The target is a type II toxin-antitoxin system PemK/MazF family toxin from Bacillaceae.

Target sequence: MIKEKMTESMITSVLGTKRSCKRFMSPDKRVKLARDRANADQGEFFFAKAKMSNGDVIPRPVFIIGKNEDSNDTEDVIVCSCTKSPARTLYDVEVQLKKKTSVRTNKIYTIHRDQMVFKINHNLPDEVIDSIIEKATQSVQKDPR

Starting antibody Fv, numbered sequentially along each chain: VH: QVQLQESGPGLVKPSETLSLTCTVSGFSVSSYSLHWVRQAPGKGLEWLGVITYTGSTRYNTPFTSRLTISVDTSKNQFSLKLSSVTAADTAVYYCARVDPSNSLHWGQGTLVTVSS VL: EIVLTQSPDFQSVTPKEKVTITCRASQSVQRFLHWYQQKPDQSPKLLIKHASTLESGIPSRFSGSGSGTDFTLTINSLEAEDAATYYCQQAYTYPLTFGQGTKLEIK

Modelled complex:
């Protein structure tokens, strides 16, 4: 299913309006979101409430680089931030989601799974997904001495 | 050693369903994204679709209503079903896996002719 | 959908000469571009991956270059066994797409 839920109204509702968003969500959508959050794993994109370096909480695409492999560590995910700005650094990887998006593979942080608003569908082949993960790995790889 | 081998009927009647199986060895079908590609006689290569290692499918636009790709992990096989075939579906059909080198590793191919 | 356009469609070439085949993408595929060789009644064979990386076992007379939208496959000293059809293929976005092919024949 192609994701058609990336709308300005969803962004507004995530940007911290205090309206009760859960009252607008059908039971089926609530179940799907809970499942997507629990199953979120390396290589997936989500739209998430992300805390910027200046402290603002802005909904943005994030890319999951952490593996979902430990049943004792189920609350958080390790992500890279994404931006609509063009690729700027060696660690930026441009991809085509609904809009052109740069994955900043060296901007690594942890979010709680409840910060994820919805899963983003995409048409990226595994080769591109693997390239993003490899860049993120390189960004924290120990320098040779 | 990684091997992929297509199998199925060489002749299919118009309006029926073309059904092919790819039997693989040297890897598990559940660990890799698996592709189907075809080539009409004397023509170029046409990507049909993929089933990813997570079980998601993507189909090339002309085939979205007619194509099903599926996996049988117990037999280490994946398959293609293309419904409502016409003579335009006559082609060599290839199964393929993405190699660790990030390119397609191809099976031998099987010719399917659609004819009354 | 990303369209790949190869040039030329067909080329008849004298052995030992240099052959250049181009592939132009309708939008950037970065380096996610592969080259395949296909001989009659055979499956495609990978020659060059990621625009410029020579696949193991492929003769060094083959090379690839380019990024973004413009890519080139070069055969520096053509051998008789290189008579085949050559395809470029992008792996940047689904659907995966191929160029229309370039058929090389030996004079």
């Amino acid at each position: 299913m192609i994701k058609e839920k990336m709308t300005e109204s969803m962004i507004t509702s995530v940007l911290g309006t205090k309206r009760s968003c859960k009252r607008f969500m059908s039971p089926d959508k609530r179940v799907k979101l809970a499942r997507d959050r629990a199953n979120a794993d390396q290589g997936e994109f989500f739209f998430a409430k992300a805390k910027m370096s200046n402290g603002d909480v802005i909904p943005r695409p994030v890319f999951i680089i952490g593996k979902n492999e430990d049943s004792n560590d189920t609350e958080d995910v390790i992500v890279c931030s994404c931006t609509k700005s063009p690729a700027r650094t060696l660690y930026d990887v441009e991809v085509q989601l609904k809009k052109k998006t740069s994955v900043r593979t060296n901007k690594i942080y942890t979010i709680h799974r409840d910060q994820m608003v919805f899963k983003i569908n995409h048409n990226l082949p595994d080769e591109v997904i693997d390239s993003i993960i490899e860049k993120a790995t390189q960004s924290v790889q120990k320098d040779p001495r | 050693q990684v091997q992929l081998q297509e199998s199925g009927p060489g002749l299919v009647k118009p309006s029926e369903t073309l059904s092919l199986t790819c039997t693989v060895s040297g890897f598990s079908v559940s660990s890799y994204s698996l592709h189907w590609v075809r080539q009409a006689p004397g023509k170029g290569l046409e990507w049909l679709g993929v089933i990813t290692y997570t079980g998601s499918t993507r189909y090339n636009t002309p085939f979205t209503s007619r194509l099903t790709i599926s996996v049988d992990t117990s037999k280490n096989q994946f398959s293609l079903k293309l419904s409502s075939v016409t003579a335009a579906d006559t082609a060599v059909y290839y199964c393929a896996r993405v190699d660790p080198s990030n390119s397609l590793h191809w099976g031998q191919g099987t010719l399917v002719t659609v004819s009354s | 959908e990303i369209v790949l356009t190869q040039s030329p469609d067909f080329q008849s070439v004298t052995p030992k000469e240099k052959v250049t085949i181009t592939c132009r993408a309708s939008q950037s595929v970065q380096r996610f571009l592969h080259w395949y060789q296909q001989k009659p009644d055979q499956s495609p064979k990978l020659l060059i991956k990621h625009a410029s990386t020579l696949e193991s076992g492929i003769p060094s007379r083959f090379s690839g270059s380019g990024s973004g939208t413009d890519f080139t496959l070069t055969i520096n000293s053509l051998e008789a066994e290189d008579a085949a059809t050559y395809y470029c293929q992008q792996a940047y976005t689904y659907p995966l797409t191929f160029g229309q092919g370039t058929k090389l024949e030996i004079k």

All structures and binding effects here are computed, and only experiments could confirm them.

The first step changes heavy Thr54 to Lys and heavy Asn102 to Pro, and the predicted verdict is stabilizing for binding. In CDR-H2, heavy Thr54 has no lasting contact, whereas the longer lysine reaches target Asp126, where a positive charge plausibly helps. In CDR-H3, the proline rests against target Glu127 as the asparagine did. Light Tyr92 also gains a hydrogen bond to the backbone of target Gln96. Neither mutation can be credited alone, and both enter the reference, the design against which the next variant is judged.

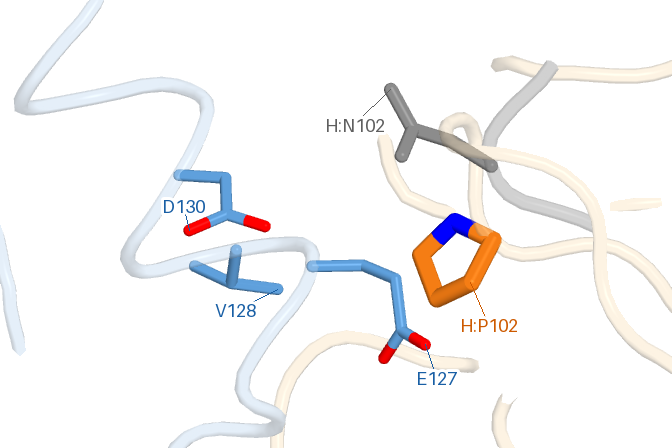
Heavy Asn102 to Pro, with the old side chain gray, the new one orange, and target Glu127, Val128 and Asp130 blue. In every panel, a dashed line is a polar contact in that particular model; the text follows the consensus of the predictions, so the two can differ.

Grafting heavy Pro102 to Tyr onto the reference leaves its predicted grip about the same. The larger ring keeps the contact with target Glu127 and extends to Asp130, but light Tyr92 loses its bond to target Gln96. Gain and loss may cancel, and the proline stays.

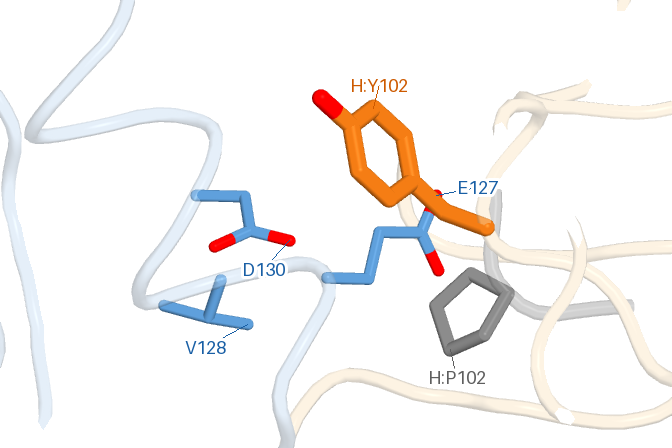
Heavy Pro102 to Tyr beside target Glu127, Val128 and Asp130.

With heavy Ser33 to Arg and heavy Pro102 to Phe, the modelled interaction is strongly disfavoured. In the reference, the CDR-H1 serine hydrogen-bonds to target Glu127 and the proline lies against it. The variant cannot be placed reliably, so its contacts are unknown. Since the similar tyrosine is tolerated at heavy 102, suspicion falls on the bulky arginine.

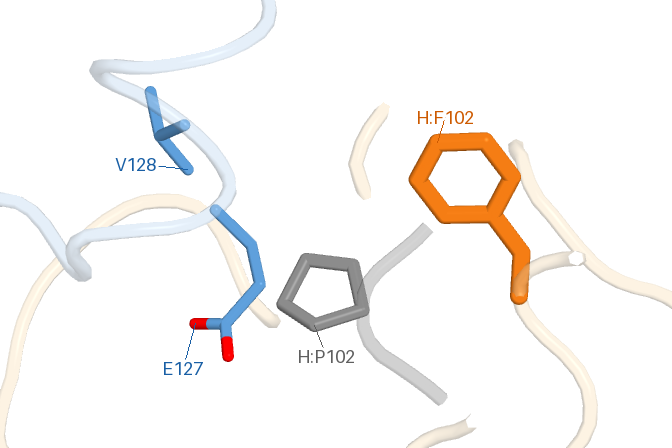
Heavy Pro102 to Phe, overlaid on the reference pose near target Glu127 and Val128.

Binding is next evaluated for heavy Asp99 to Ser and heavy Leu104 to Asn, which together are predicted to help. Both lie in CDR-H3, where, before and after, position 99 only grazes target Glu127 and position 104 has no steady partner. Heavy Pro100 and light His34 now press against that glutamate, while heavy Pro102 lets go. Removing a negative charge near it may relieve repulsion, though neither mutation is tested alone. Both join the reference.

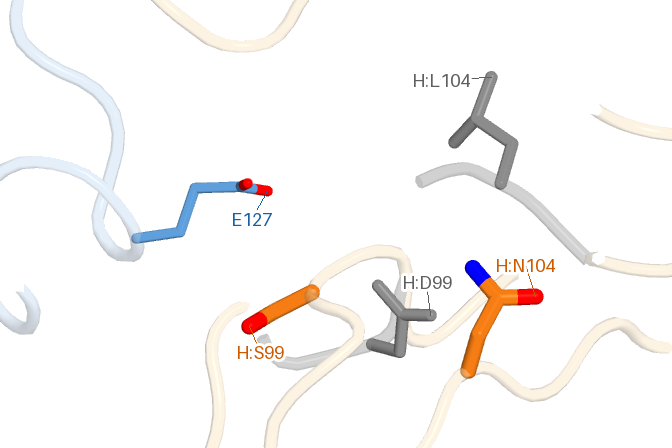
Heavy Asp99 to Ser and heavy Leu104 to Asn, with target Glu127.

The computed affinity of heavy Ser33 to Asn with light Ala91 to Ser comes out behind the reference. The asparagine preserves a hydrogen bond to target Asp126, and the new CDR-L3 serine bonds to target Glu127 where alanine simply packed. However, heavy Tyr53 and light His34 lose their packing against these acids, which may outweigh the added bond.

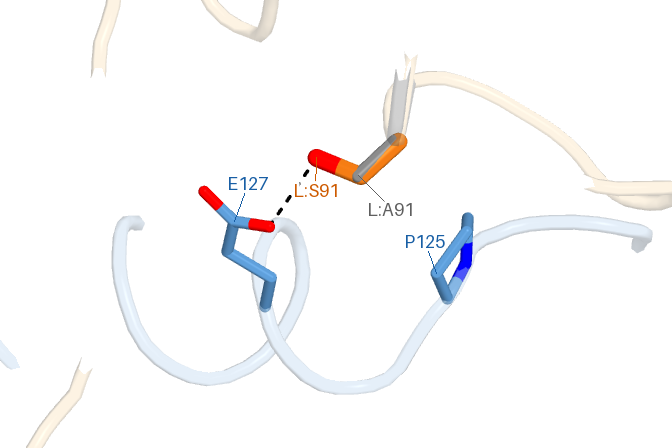
Light Ala91 to Ser beside target Pro125 and Glu127.

For heavy Ser33 to Thr, the predicted verdict is neutral for binding. Threonine retains a hydroxyl and the hydrogen bond to target Asp126, and adds some packing there. Its extra methyl group seems to fit without paying off, so the serine remains.

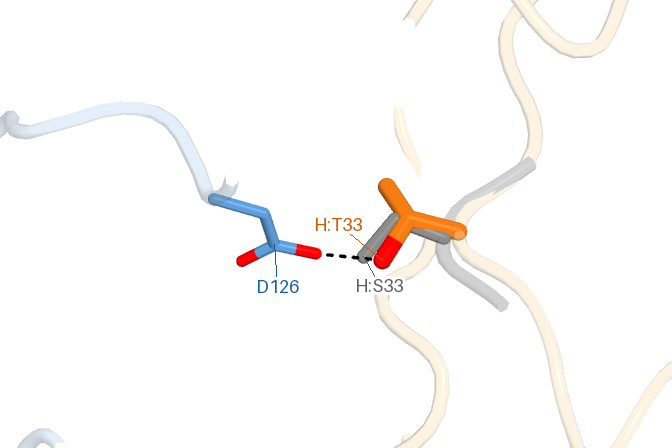
Heavy Ser33 to Thr beside target Asp126.

Introducing light Thr93 to Tyr leaves the modelled grip essentially unchanged. This CDR-L3 position trades a hydrogen bond to the backbone of target Asn123 for packing across Gln96, Asn123 and Leu124. Meanwhile heavy Lys54 loses a salt bridge that it makes to target Glu44 in the reference. The broader contact may merely offset these polar losses, and the threonine is kept.

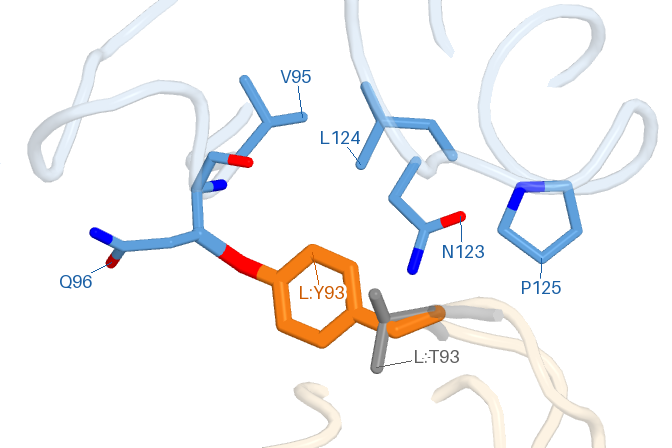
Light Thr93 to Tyr among target Val95, Gln96, Asn123, Leu124 and Pro125.

Under heavy Arg58 to Asp, interaction with the target is predicted to be favoured. The CDR-H2 arginine hydrogen-bonds to target Asn123 and the His122 backbone, while the aspartate only brushes Asn123. In exchange, heavy Thr52 settles against target Asn123, heavy Lys54 against target Glu44, and heavy Ser33 adds a backbone bond to target Asp126. Light Thr93 and Tyr94 lose their bonds to target Asn123, and light His34 loses packing. The shorter side chain may let the heavy chain seat more closely. This variant becomes the reference.

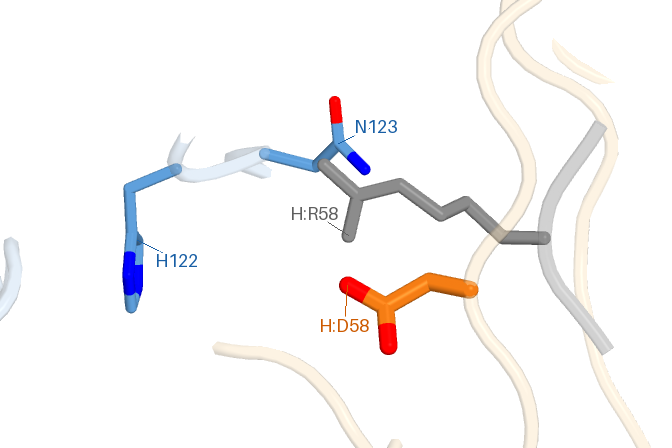
Heavy Arg58 to Asp beside target His122 and Asn123.

Evaluated together, heavy Ser33 to Asn and heavy Lys54 to Ile hurt predicted binding badly. The lysine forms salt bridges with target Asp41 and Glu44 and bonds to the Gln42 backbone, whereas isoleucine can only lean on Glu44. The asparagine still bonds to target Asp126, but light His50 loses its bond to target Glu127. New bonds from heavy Tyr53 and Asp58 do not rescue the pair, and the missing charge is a likely contributor.

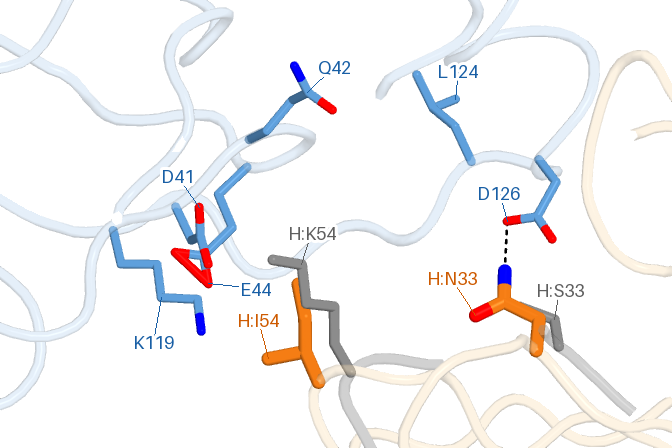
Heavy Lys54 to Ile and heavy Ser33 to Asn, with target residues including Asp41, Gln42, Glu44 and Asp126.

Set against the reference, heavy Ser99 to Ile with light Tyr94 to Met falls behind in expected affinity. The isoleucine only skims target Asp126, Glu127 and Asp130, acidic company for a hydrophobic group. In CDR-L3, methionine keeps the tyrosine's contacts with target Asn123 and Pro125 but misses Leu124. A flat ring may cover this loop better than a flexible chain, although either mutation could be responsible.

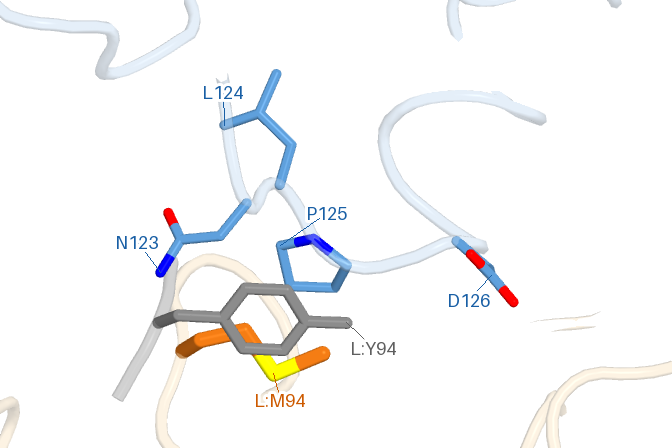
Light Tyr94 to Met along target Asn123, Leu124, Pro125 and Asp126.

The change of light Ala91 to Arg is computed to be neutral for binding. Simple packing against target Glu127 becomes a salt bridge, while heavy Ser33 loses its backbone bond and heavy Thr52 its packing. The cost of fitting and desolvating a large charged group may consume the benefit. The reference keeps alanine.

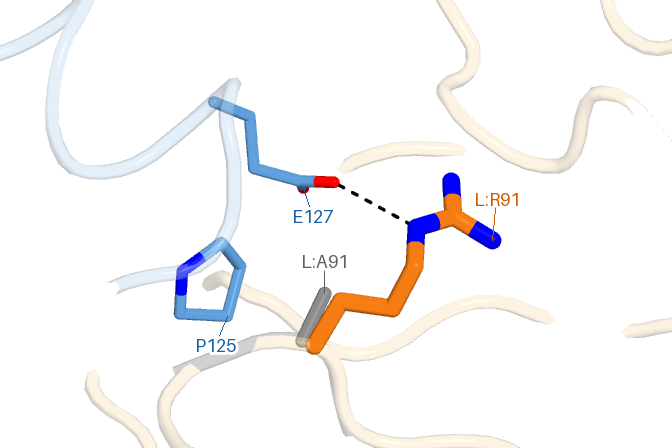
Light Ala91 to Arg beside target Pro125 and Glu127.

Grafting heavy Ser33 to Asn and light Gln30 to Gly onto the reference greatly loosens its predicted grip. The asparagine touches target Asp126 without the serine's hydrogen bonds. In CDR-L1, glycine has no side chain to replace the glutamine's bond to the backbone of target Glu94. Heavy Thr52, Tyr53 and Lys54 lose packing too, so the drop may reflect weakening both chains at once.

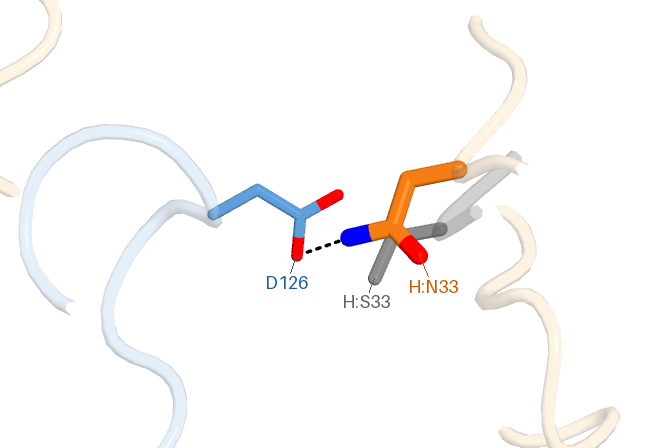
Heavy Ser33 to Asn beside target Asp126.

With heavy Lys54 to Ile and light Thr93 to Glu, the computed interaction is heavily disfavoured. No trustworthy arrangement emerges, so only the old contacts offer clues. The threonine is peripheral, near target Gln96 and Pro125, while the lysine holds target Asp41 and Glu44. Removing a positive charge and adding a negative one probably suits this acidic surface poorly.

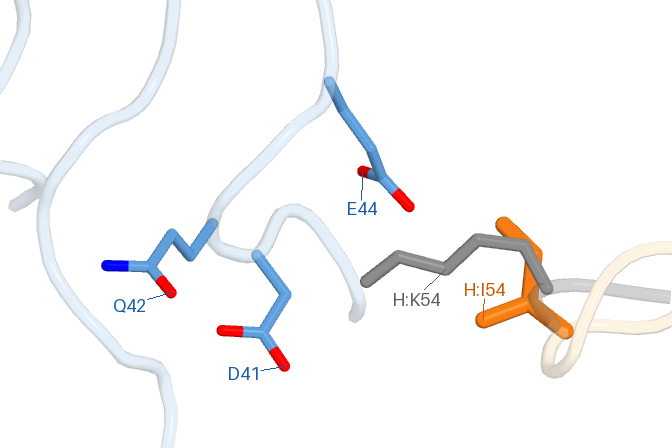
Heavy Lys54 to Ile, overlaid on the reference pose near target Asp41, Gln42 and Glu44.

Binding is then evaluated for heavy Ser33 to Lys and heavy Thr57 to Val, which are predicted to hurt it. The new lysine replaces the serine's hydrogen bonds with a salt bridge to target Asp126 and a bond to the Leu124 backbone. In CDR-H2, the valine lacks the threonine's backbone bond to target Asn123, and heavy Thr52 and Tyr53 lose their packing. Since valine has the same backbone atoms, this suggests a displaced loop, which either mutation might cause.

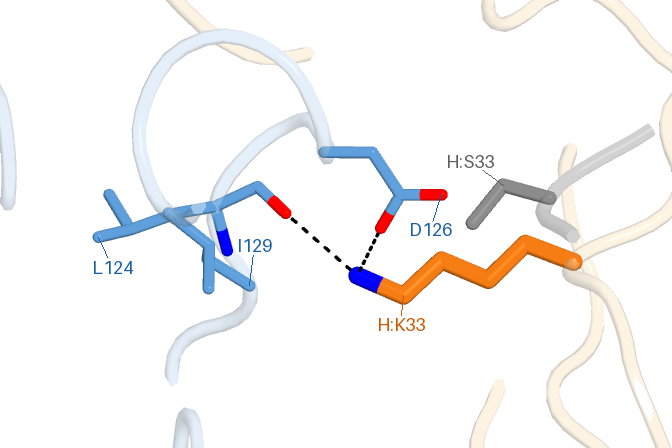
Heavy Ser33 to Lys among target Leu124, Asp126 and Ile129.

The modelled affinity of heavy Ser33 to Asp with light Tyr92 to His comes out far behind the reference, and the antibody shifts on the target. Heavy 33 leaves target Asp126 for Arg88 and Thr89, while light 92, in CDR-L3, leaves target Glu94 and Val95 for Lys135 and Gln138. Repulsion between the new aspartate and target Asp126 may contribute, as may losing the tyrosine.

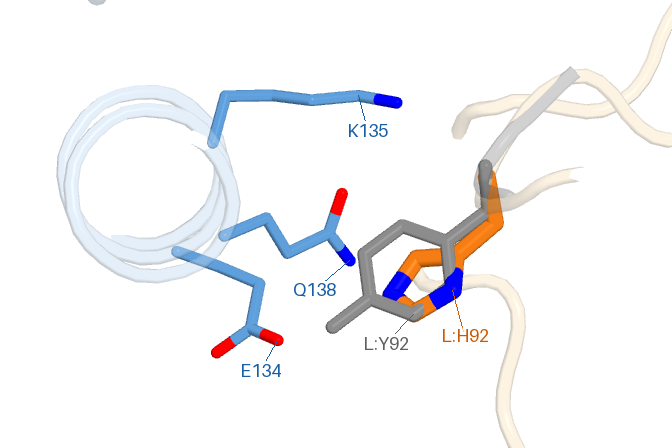
Light Tyr92 to His, with the old binder overlaid on the new pose near target Glu134, Lys135 and Gln138.

For light Gln30 to Pro with light Ala91 to Ser, the predicted verdict is strongly destabilizing for binding. Proline loses the hydrogen bond to the backbone of target Glu94, while the serine sits against target Glu127 much as alanine does. Heavy Ser33, Thr52 and Lys54 also lose contacts. The rigid proline, which cannot donate a hydrogen bond, is the likelier cause, but its effect is not isolated.

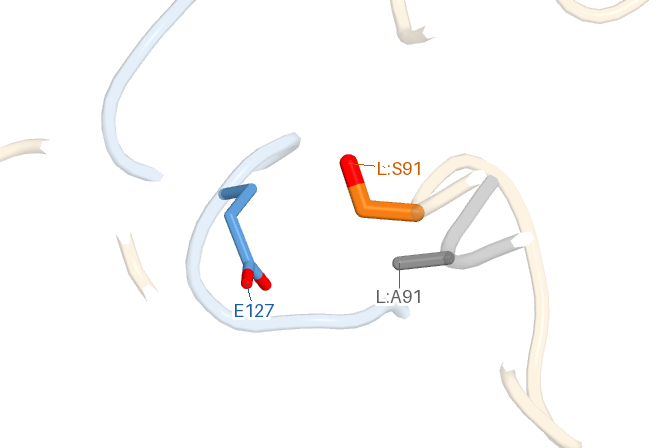
Light Ala91 to Ser beside target Glu127.

Adding heavy Ser56 to Asn and heavy Asp58 to Asn loosens the reference's expected grip. In CDR-H2, position 56 gives up a faint contact with target Asn123, and position 58 gains a hydrogen bond to it. Yet the contacts of heavy Ser33, Thr52 and Lys54 that arrived with the aspartate disappear. As with the original arginine, a direct bond here appears less valuable than the fit of the neighbours.

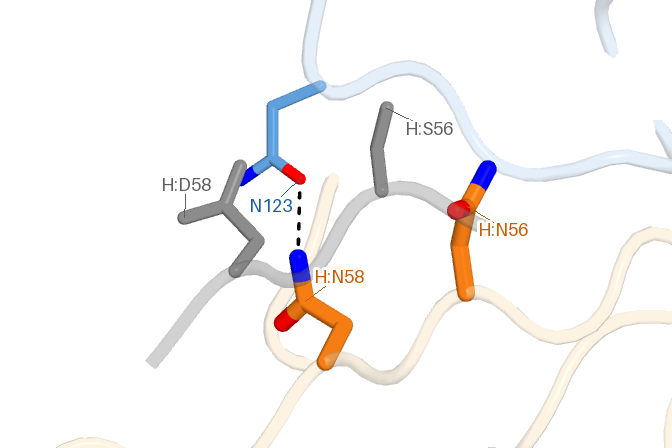
Heavy Asp58 to Asn and heavy Ser56 to Asn beside target Asn123.

The best design overall carries heavy Thr54 to Lys, Arg58 to Asp, Asp99 to Ser, Asn102 to Pro and Leu104 to Asn, with the light chain unchanged. It is predicted to bind far better than the start, through a confidently modelled interface.

Final sequence: VH: QVQLQESGPGLVKPSETLSLTCTVSGFSVSSYSLHWVRQAPGKGLEWLGVITYKGSTDYNTPFTSRLTISVDTSKNQFSLKLSSVTAADTAVYYCARVSPSPSNHWGQGTLVTVSS VL: EIVLTQSPDFQSVTPKEKVTITCRASQSVQRFLHWYQQKPDQSPKLLIKHASTLESGIPSRFSGSGSGTDFTLTINSLEAEDAATYYCQQAYTYPLTFGQGTKLEIK

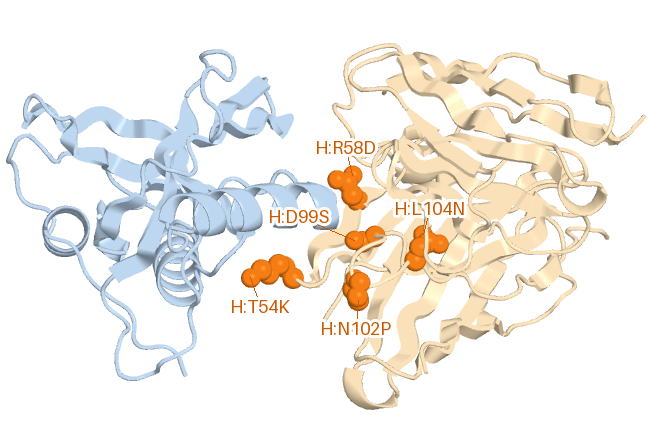
The whole final complex, with the target pale blue, the binder pale orange and side chains that differ from the start as orange spheres.

The predictions favour a binder that serves two acidic patches on the target. Asp41 and Glu44 call for a long, positive side chain, supplied by heavy Lys54. Target Asp126 is best met by a small hydroxyl residue, Ser or Thr, at heavy 33, with heavy Tyr53 alongside. Target Glu127 takes hydrogen bonds from light His34 and His50 and packing from light Phe32 and Ala91.

Around these patches, the models favour light Gln30 and Tyr92 as hydrogen-bond partners for the backbone of target Glu94, and the aromatic light Tyr94 across target Asn123 to Pro125. Aspartate is preferred to arginine at heavy 58, with heavy Thr52 and Thr57 holding target Asn123, and the favoured design has a small, uncharged residue at heavy 99.

The changes to avoid, all judged from paired mutations, are Asn or a charged residue at heavy 33, hydrophobic Ile at heavy 54, and Gly or Pro at light 30. Larger side chains at heavy 102, light 91 or light 93 bring no predicted gain, which suggests that a new contact is worth having only when it outweighs those it displaces.